Reshaping a minibinder against a Paenibacillus YfbM family protein

Our target was a YfbM family protein from Paenibacillus: MGMIGQYVAMPNEFIVKLAEGSLLLNDVDLQKYEELDIDKSWEGIHFWLTEELNDGEPPQGYVVPLRDEQYLDFGSFGAFYLFVEQVKEAAVYLEGVTEDELKERYDFQTMVEEQIYPLVEGDEQQEFYDYLKVNLDEIGRFYAKSVAEGKGIVFYIF

Our starting design was a minibinder of 72 residues: NSDDYELKERIAYDKETGEPVKVPFGIFPSGDDGYVEFLVFVKNKIYKPRGIFKKSDIDKILEEVKKKFGLQ

Computed backbone of the complex, before any changes:
């Protein structure tokens, strides 16, 4: 039991309807759509890429979407949507970024000081990096597939 | 994977409009026994009160959050 981040990919026209309010996320049968669970890695990845707790500069800020202007009333913590073109911007970024660049921007000390979830006493710097990196790679694959299928995404914490 | 977190919610009211505002939050063990960290969702944003707090002080900390976001 933790705060789990989950992506669901759906046709972009549904994302448009969610954004317009003509479709409510609570009325969508999410089981029909492909999903990705990134466990507790969402705050770590978002901070790693954007150095922010919310929003963040695109395209990095689209990797774990926590954008207040793309918010939906859903579940315990709400949900955040991205249009397929925003998913594509993040997918292109993730395809192009090197592990050397990712290692250089990774700042474990600052994450500890910022109390980044789910860091606990005793976590090691390399172990936390590997944990984030495995999930980041899964996001990259999920986004690439979603773009290829003309899908936007919805992200939520549950 | 931590299984120790608790999901909670309070209802607050916008000071200017009087409308109800949900304030969902998660708490999880940190530091010594009986101490927690927060993640709060308020007005479409994640807000994290900085520090480690006694679990018995949850409502006191939430009052500070409400003041920060114009809630009562």
């Amino acid at each position: 039991m933790g705060m789990i981040g989950q992506y669901v990919a759906m046709p972009n026209e549904f994302i448009v309807k969610l954004a317009e309010g003509s479709l409510l996320l609570n009325d969508v049968d999410l089981q029909k759509y492909e999903e990705l669970d990134i466990d507790k890695s969402w705050e770590g990845i978002h901070f790693w890429l954007t150095e922010e707790l919310n929003d963040g500069e695109p395209p990095q800020g689209y990797v774990v979407p926590l954008r207040d202007e793309q918010y939906l009333d859903f579940g315990s913590f709400g949900a955040f949507y991205l249009f397929v073109e925003q998913v594509k911007e993040a997918a292109v970024y993730l395809e192009g970024v090197t592990e050397d660049e990712l290692k250089e921007r990774y700042d474990f000390q600052t994450m500890v000081e910022e109390q980044i979830y789910p860091l606990v006493e005793g976590d090691e710097q390399q172990e936390f990096y590997d944990y984030l990196k495995v999930n980041l790679d899964e996001i990259g694959r999920f986004y690439a597939k979603s773009v290829a299928e003309g899908k936007g995404i919805v992200f939520y914490i549950f | 994977n931590s299984d120790d977190y608790e999901l909670k919610e309070r209802i607050a009211y916008d000071k200017e409009t009087g409308e109800p505002v949900k304030v969902p939050f998660g708490i999880f063990p940190s530091g010594d026994d009986g101490y927690v960290e927060f993640l709060v969702f308020v007005k479409n944003k994640i807000y994290k009160p900085r520090g480690i707090f006694k679990k018995s002080d949850i409502d006191k900390i939430l009052e500070e959050v409400k003041k920060k976001f114009g809630l009562q």

The site on the target offered nonpolar surface at Met3, Trp42, Phe77 and Tyr117, along with acidic side chains at Glu43, Asp55, Asp68 and Glu114. The binder met it with strands and their adjoining loops. Every structure and outcome here was computed, with no measured affinity behind it.

In round one, the swap was Arg50→His, in a binder loop where arginine had formed a salt bridge with target Glu114. Incorporating it was predicted to reduce affinity, so arginine stayed. The variant had no reliable placement on the target, leaving it unclear whether losing arginine or gaining histidine was responsible.

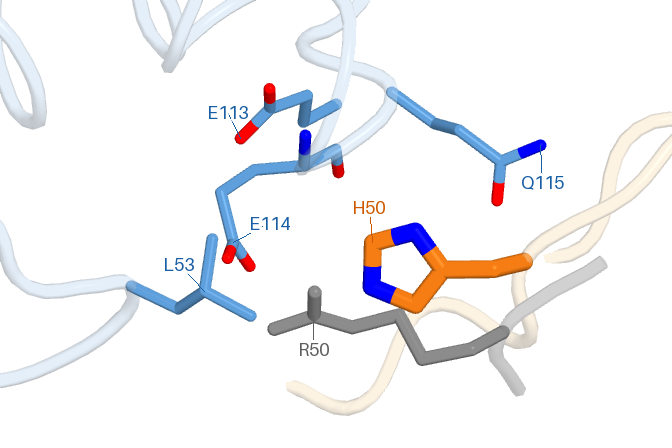
Arg50→His near target Glu113, Glu114 and Gln115, with the old side chain gray, the new one orange and target residues blue. In every panel, a dashed line is a polar contact in that particular model; the text goes by what most predictions agree on, which may be fewer bonds.

Round two paired Leu7→Trp with Gly51→Ile. The strand leucine had rested against target Ser76 and Phe77, and the loop glycine's backbone had hydrogen-bonded to target Gln115. The pair was likely very detrimental to binding and was dropped. No dependable complex emerged. Both swaps added bulk, so either might have caused crowding.

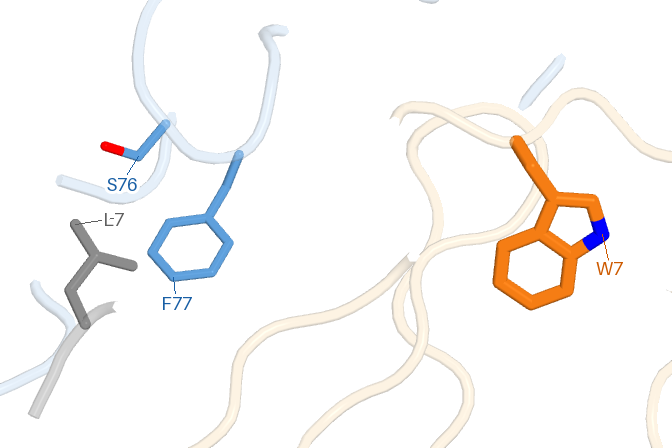
Leu7→Trp beside target Ser76 and Phe77, with the variant laid onto the earlier design's pose.

Round three brought Ser2→Glu and Ile46→Thr. The loop serine had grazed target Met1 and Gly2. The isoleucine, on the fourth strand, had leaned on target Trp42 and Leu66, its backbone bonded to Asn54. Once both were introduced, the modelled interaction weakened sharply, and neither was kept. The geometry was uncertain, though smaller, more polar threonine may have covered the tryptophan poorly.

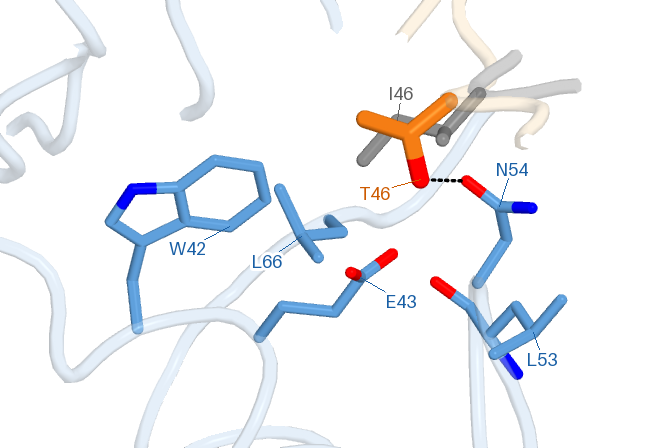
Ile46→Thr near target Trp42, Asn54 and Leu66.

Round four tried Asp3→Ile, at a loop position lying against target Met1. For this variant, binding probably persisted about unchanged, and aspartate remained. Isoleucine only brushed the methionine, apparently finding little use for its nonpolar surface. Elsewhere, binder Asp32 came near the similarly charged target Glu121.

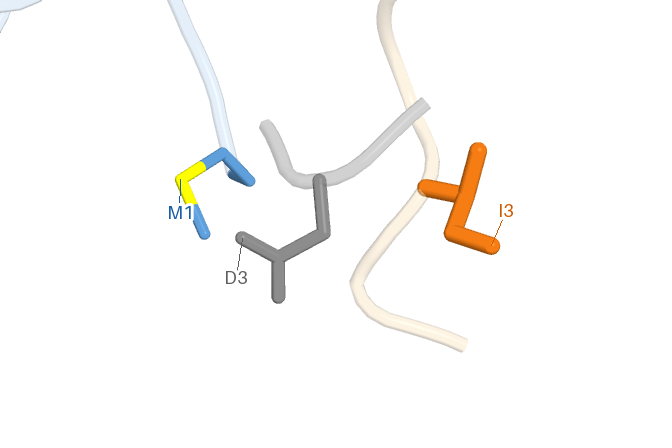
Asp3→Ile beside target Met1.

Round five combined Ser30→Glu, in a loop with no lasting target contact, and Leu39→Phe, on the third strand, where leucine had touched target Met3, Trp42 and Tyr117. This was a large predicted loss for binding and was discarded. No trustworthy structure resulted. The ring may have been too large, or the added negative charge unwelcome near an acidic site.

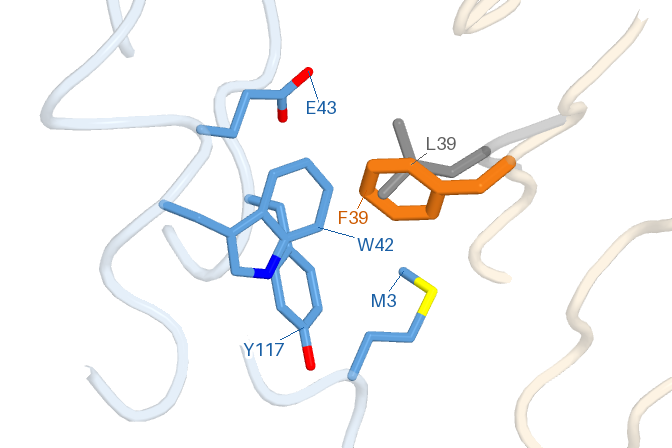
Leu39→Phe among target Met3, Trp42, Glu43 and Tyr117.

Round six made the swap Asn44→Gly, in the loop between the third and fourth strands, where asparagine had sat against target Asp68 and Tyr71. The variant's computed affinity was higher, making it the best design so far. Glycine only skimmed target Asn54, Tyr71, Phe77 and Phe80, but binder Lys43 now lay against Tyr71. Meanwhile, binder Lys45 lost its salt bridge to target Asp68, and binder Ile46 left target Leu66. Glycine allows backbone angles that most residues resist, so it perhaps let the turn settle more comfortably.

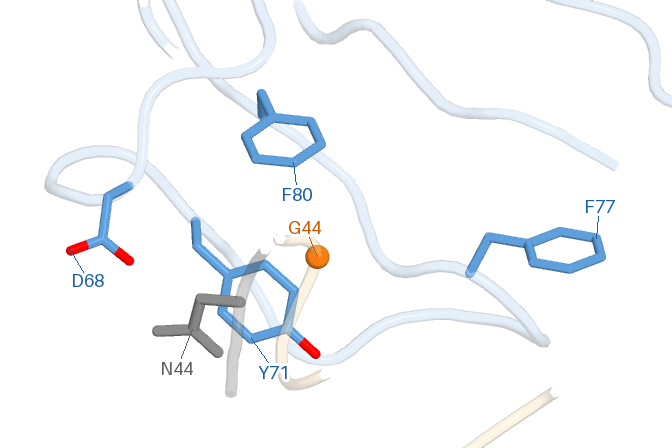
Asn44→Gly near target Asp68, Tyr71, Phe77 and Phe80.

Round seven tested Ile46→Gln with Lys48→Tyr. Isoleucine had covered target Trp42, while the loop lysine had a salt bridge to target Glu43 and hydrogen bonds to the backbone of Glu114 and Gln115. Incorporating both was predicted to cut affinity steeply, and they were set aside. The binder could not be placed with confidence. Giving up either a nonpolar contact or a charge pair could account for that.

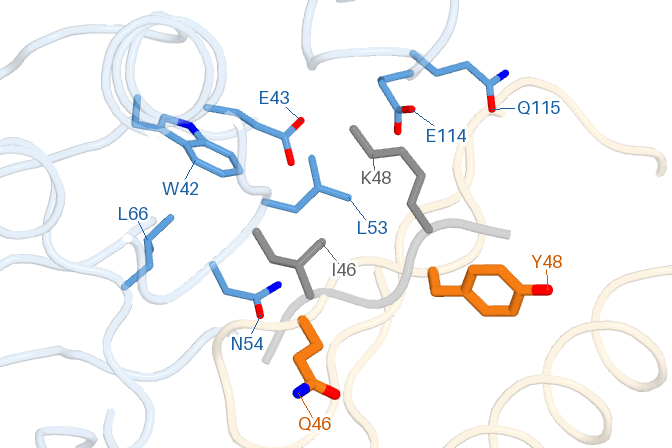
Lys48→Tyr and Ile46→Gln near target Trp42, Glu43 and Gln115.

In round eight came Ser2→Met and Arg50→Asn. By then, serine hydrogen-bonded to target Lys40, and arginine engaged target Glu114 and the backbone of Glu113. Relative to the best design so far, the pair was likely neutral for binding, and it was not adopted. Methionine found no steady partner, asparagine just reached target Gln115, and binder Lys22 gained a hydrogen bond to the backbone of target Gly75. The arginine's salt bridge therefore looked dispensable, at least in this combination.

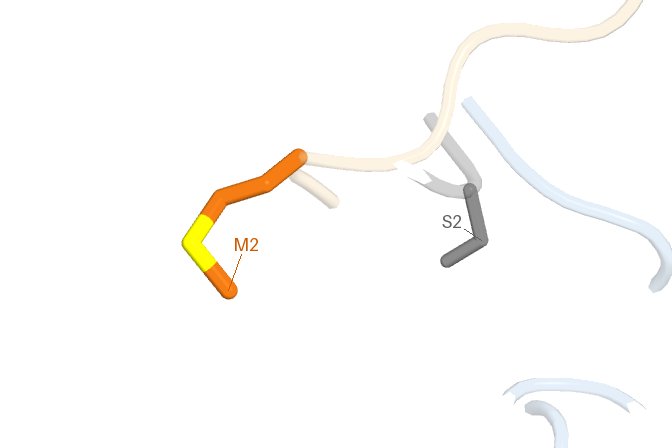
Ser2→Met, with the old binder laid onto the new pose and no target residue close enough to draw.

Round nine joined Glu37→Phe to Gly44→Asn. The glutamate, on the third strand, had hydrogen-bonded to target Gln115, and glycine had made only glancing contacts. With these introduced, the modelled interaction weakened greatly, so neither survived. Phenylalanine lay against target Tyr117, while asparagine returned to target Asp68 and Tyr71, and binder Lys43 lost that tyrosine. Undoing the glycine turn plausibly contributed, but so might losing the polar contact at position 37.

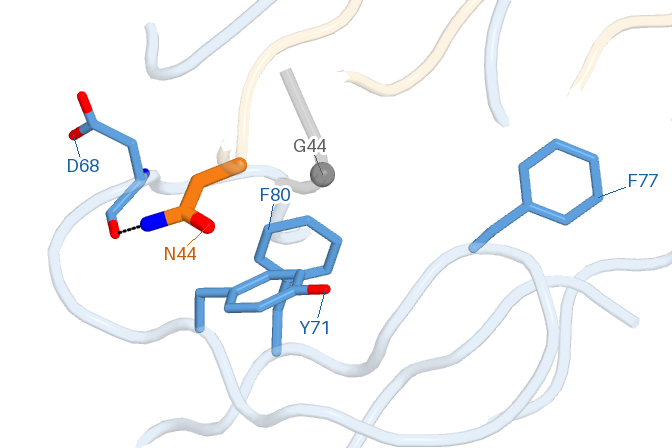
Gly44→Asn near target Asp68, Tyr71, Phe77 and Phe80.

Round ten paired Ser2→Glu with Leu39→Gln. Serine had bonded to target Lys40, and leucine had rested on target Met3 and Trp42. For this variant, predicted binding improved, and both swaps were carried forward. Glutamate made a backbone-to-backbone hydrogen bond with target Met1, glutamine hydrogen-bonded to target Glu43, and binder Phe41 exchanged target Ile157 for Trp42. An amide can donate a hydrogen bond to a carboxylate, as leucine cannot, which may explain why glutamine suited this partly polar spot. Still, the credit belonged to the pair.

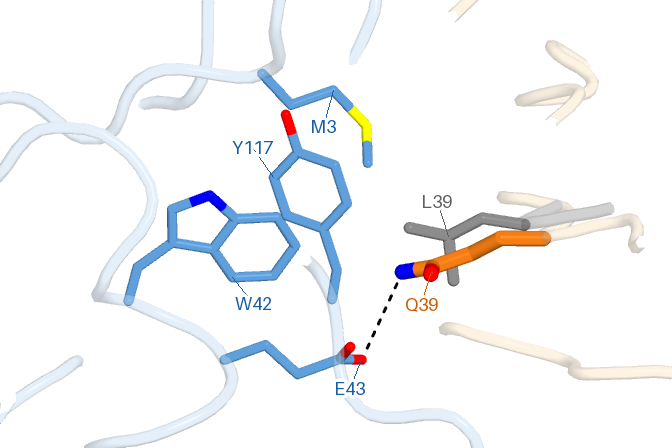
Leu39→Gln among target Met3, Trp42, Glu43 and Tyr117.

Round eleven tried Ile46→Tyr and Lys48→Tyr. Isoleucine still touched target Trp42, and lysine reached target Glu43, Leu53 and Gln115. The two tyrosines were a heavy computed loss for binding and were rejected. There was no convincing arrangement to inspect, but the rings may have fitted badly, and neither could supply lysine's positive charge.

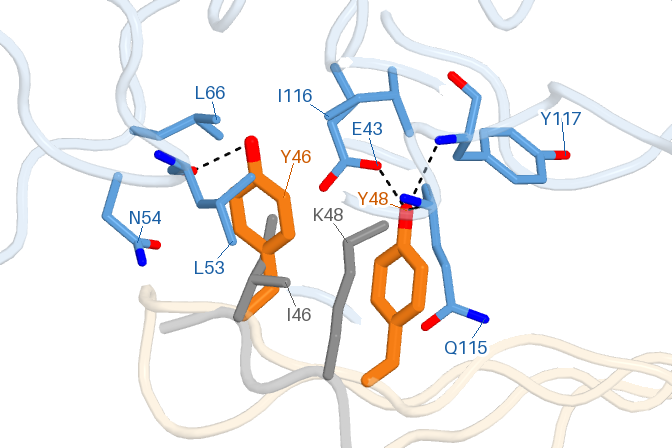
Lys48→Tyr and Ile46→Tyr near target Glu43, Leu53, Asn54 and Gln115.

Round twelve brought Glu2→Ser and Gly44→Pro. Glutamate's backbone had bonded to target Met1, and glycine had lightly met target Tyr71 and its surroundings. The variant's expected affinity was far lower than that of the best design so far, which stood. Its position on the target was unresolved. Because serine had been tolerated earlier, proline's rigid backbone was the likelier culprit, though it was not tested alone.

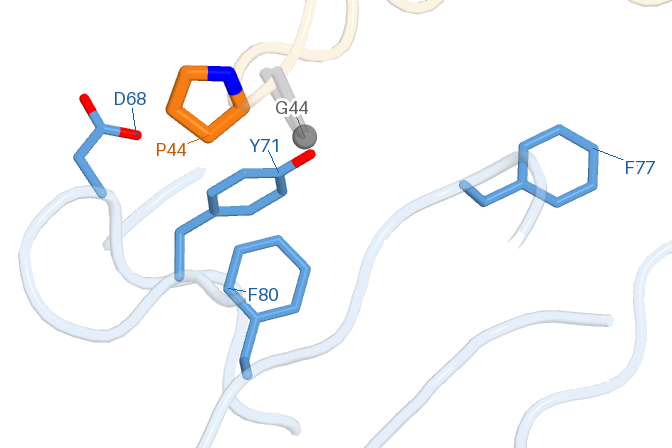
Gly44→Pro near target Asp68, Tyr71, Phe77 and Phe80.

Round thirteen tested Tyr35→Asp, at a loop position with no consistent target contact. Incorporating it was predicted to boost affinity, and it joined the best design so far. Aspartate had no consistent partner either, so the contacts did not explain the gain.

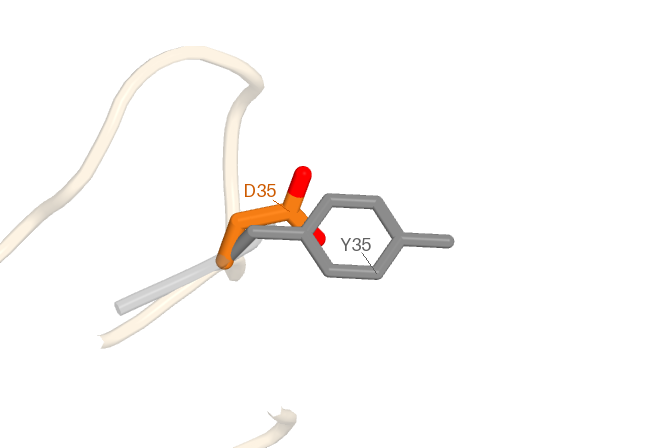
Tyr35→Asp, with no target residue near enough to draw.

Round fourteen made the swap Lys43→Val, where the loop lysine had lain against target Tyr71. This was likely highly detrimental to binding, and lysine stayed. Valine scarcely reached target Asp68 and Tyr71, and binder Pro24 came away from target Phe77, although binder Lys45 regained its salt bridge to Asp68. Lysine has a long hydrocarbon stem that can lie along an aromatic ring, and short, branched valine presumably could not stand in for it.

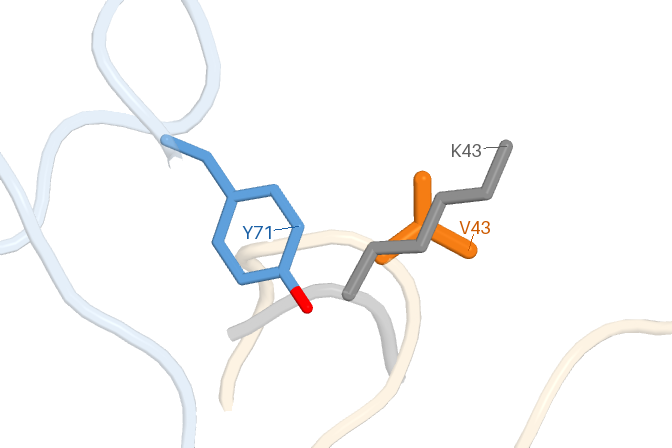
Lys43→Val beside target Tyr71.

Round fifteen combined Phe28→Ile and Glu37→Ala. The phenylalanine, on the second strand, had touched target Met3 and Tyr117, and glutamate had bonded to target Gln115. Once both were introduced, the modelled interaction persisted essentially unaltered, and they were not retained. Isoleucine kept the Tyr117 contact, alanine only grazed Gln115, and the backbone of binder Gly51 picked up a hydrogen bond to that glutamine. The new bond may have offset what the smaller side chains gave up.

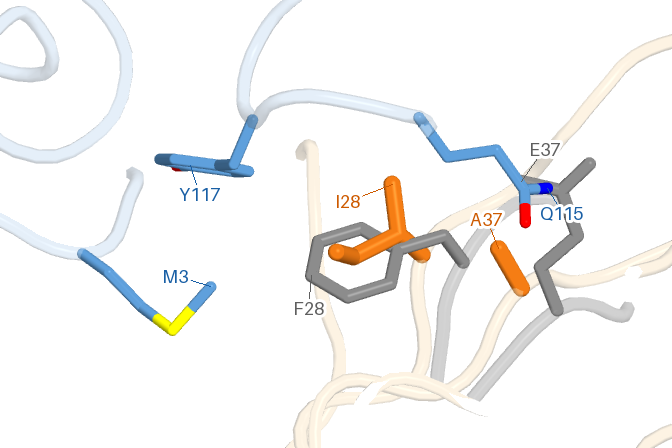
Phe28→Ile and Glu37→Ala near target Met3, Gln115 and Tyr117.

In round sixteen came Pro24→Ser and Glu37→Asp. The proline, on the second strand, had rested against target Phe77, and glutamate still engaged target Gln115. For this variant, binding probably improved, and the prediction made it the best design so far. Serine kept the Phe77 contact and hydrogen-bonded to the backbone of target Ser76, while aspartate preserved the bond to Gln115. Target Ser76 also gained packing from binder Leu7 and a hydrogen bond from binder Glu9. A closer fit around that target loop seemed a reasonable explanation, though neither swap was isolated.

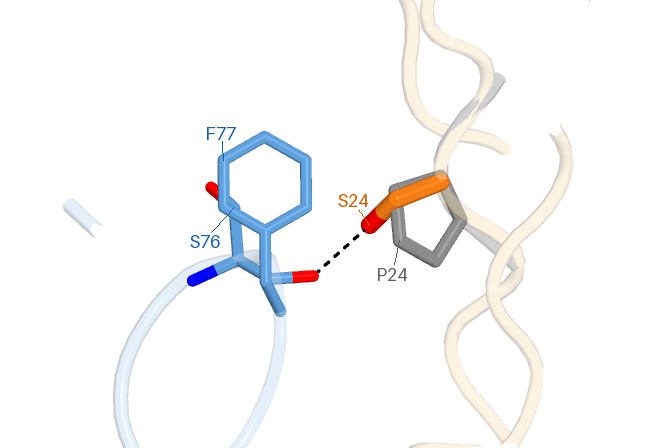
Pro24→Ser beside target Ser76 and Phe77.

Round seventeen paired Leu7→Ser with Lys48→Ile. Leucine had covered target Ser76 and Phe77, and lysine had held target Glu43, Leu53 and the Gln115 backbone. The pair was a large predicted loss for binding and was dropped. Serine hardly met Phe77, and isoleucine touched Leu53 and Gln115 without lysine's salt bridge or hydrogen bond. Binder Glu2 and Asp4 also lost their backbone bonds to target Met1, and Asp4 its salt bridge to target Lys40. Thinner packing and lost polar links may both have mattered.

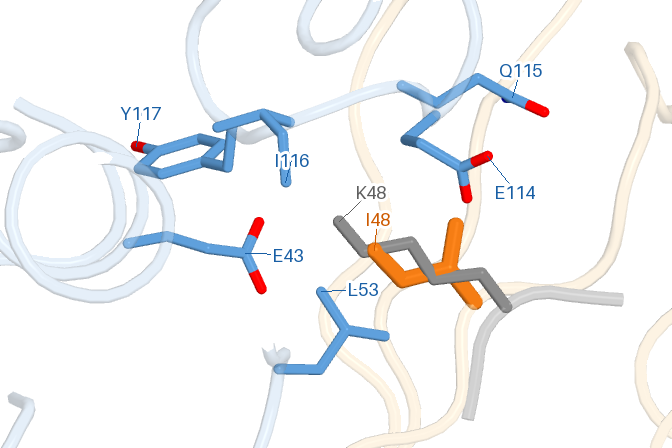
Lys48→Ile near target Glu43, Leu53 and Gln115.

Round eighteen tried Ser30→Lys, where the loop serine had no regular partner on the target. The variant's computed affinity was about the same, so serine remained. Lysine found no partner either, suggesting that a positive charge here offered little, even with an acidic site.

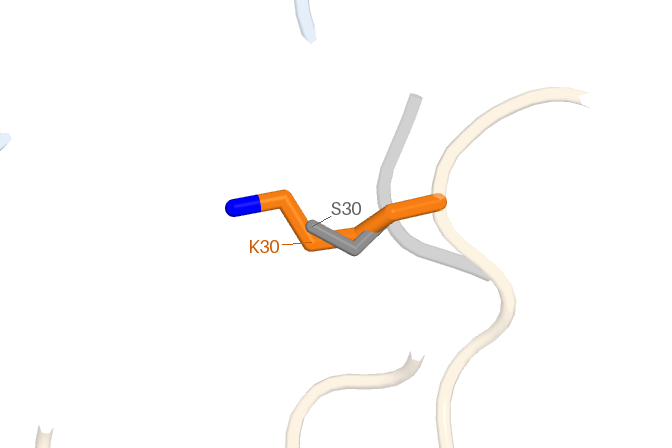
Ser30→Lys, with no target residue close enough to show.

Round nineteen tested Gly44→Asn alone, where glycine had brushed target Asn54, Tyr71, Phe77 and Phe80. Incorporating it was predicted to reduce affinity, and glycine stayed. Asparagine pressed against target Arg67, Asp68, Tyr71 and Phe80, but binder Lys45 came off Asp68. Target Gln115 lost its hydrogen bond with binder Asp37 and gained one from binder Arg50. As in round six, the shape of the turn seemed to matter more than extra contact at this position.

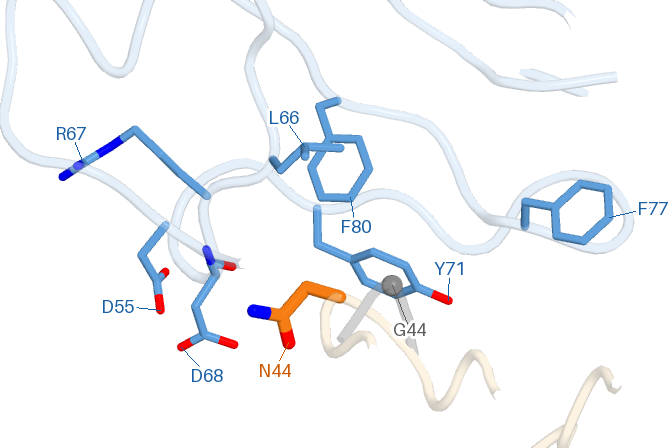
Gly44→Asn near target Arg67, Asp68, Tyr71 and Phe80.

The best design overall was the one from round sixteen: NEDDYELKERIAYDKETGEPVKVSFGIFPSGDDGDVDFQVFVKGKIYKPRGIFKKSDIDKILEEVKKKFGLQ

It carried Ser2→Glu, Pro24→Ser, Tyr35→Asp, Glu37→Asp, Leu39→Gln and Asn44→Gly. It was predicted to bind far better than the starting design, and its interface was modelled with confidence.

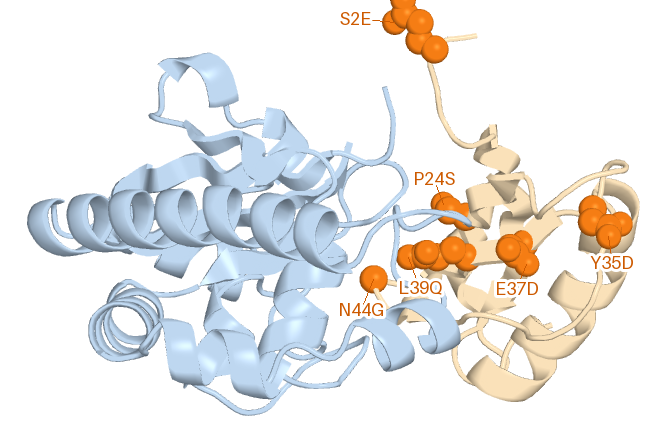
The whole final complex, with the target pale blue, the binder pale orange and side chains that differ from the start as orange spheres.

So what did this target want from a binder? The predictions favored nonpolar cover for target Met3, Trp42, Phe77 and Tyr117, supplied by binder Tyr5, Leu7, Phe28, Phe41 and Ile46. Around that, they favored well-placed polar groups: binder Lys48 and Gln39 for target Glu43, binder Lys45 for target Asp55, binder Asp4 for target Lys40, binder Ser24 and Glu9 for target Ser76, and binder Asp37 for target Gln115. The clearest evidence, from single swaps in the binder, supported a long lysine at 43, a flexible glycine at 44 and, for reasons unexplained, aspartate at 35.

The predictions went against valine at binder position 43, asparagine at 44 and histidine at 50. They also disfavored every variant that replaced Leu7, Ile46 or Lys48, or put phenylalanine at 37 or 39 or proline at 44, although those swaps always came in pairs. Positions 3 and 30 each tolerated a change, while filling the turn at 44 with a side chain was something to avoid, even when it touched more of the target.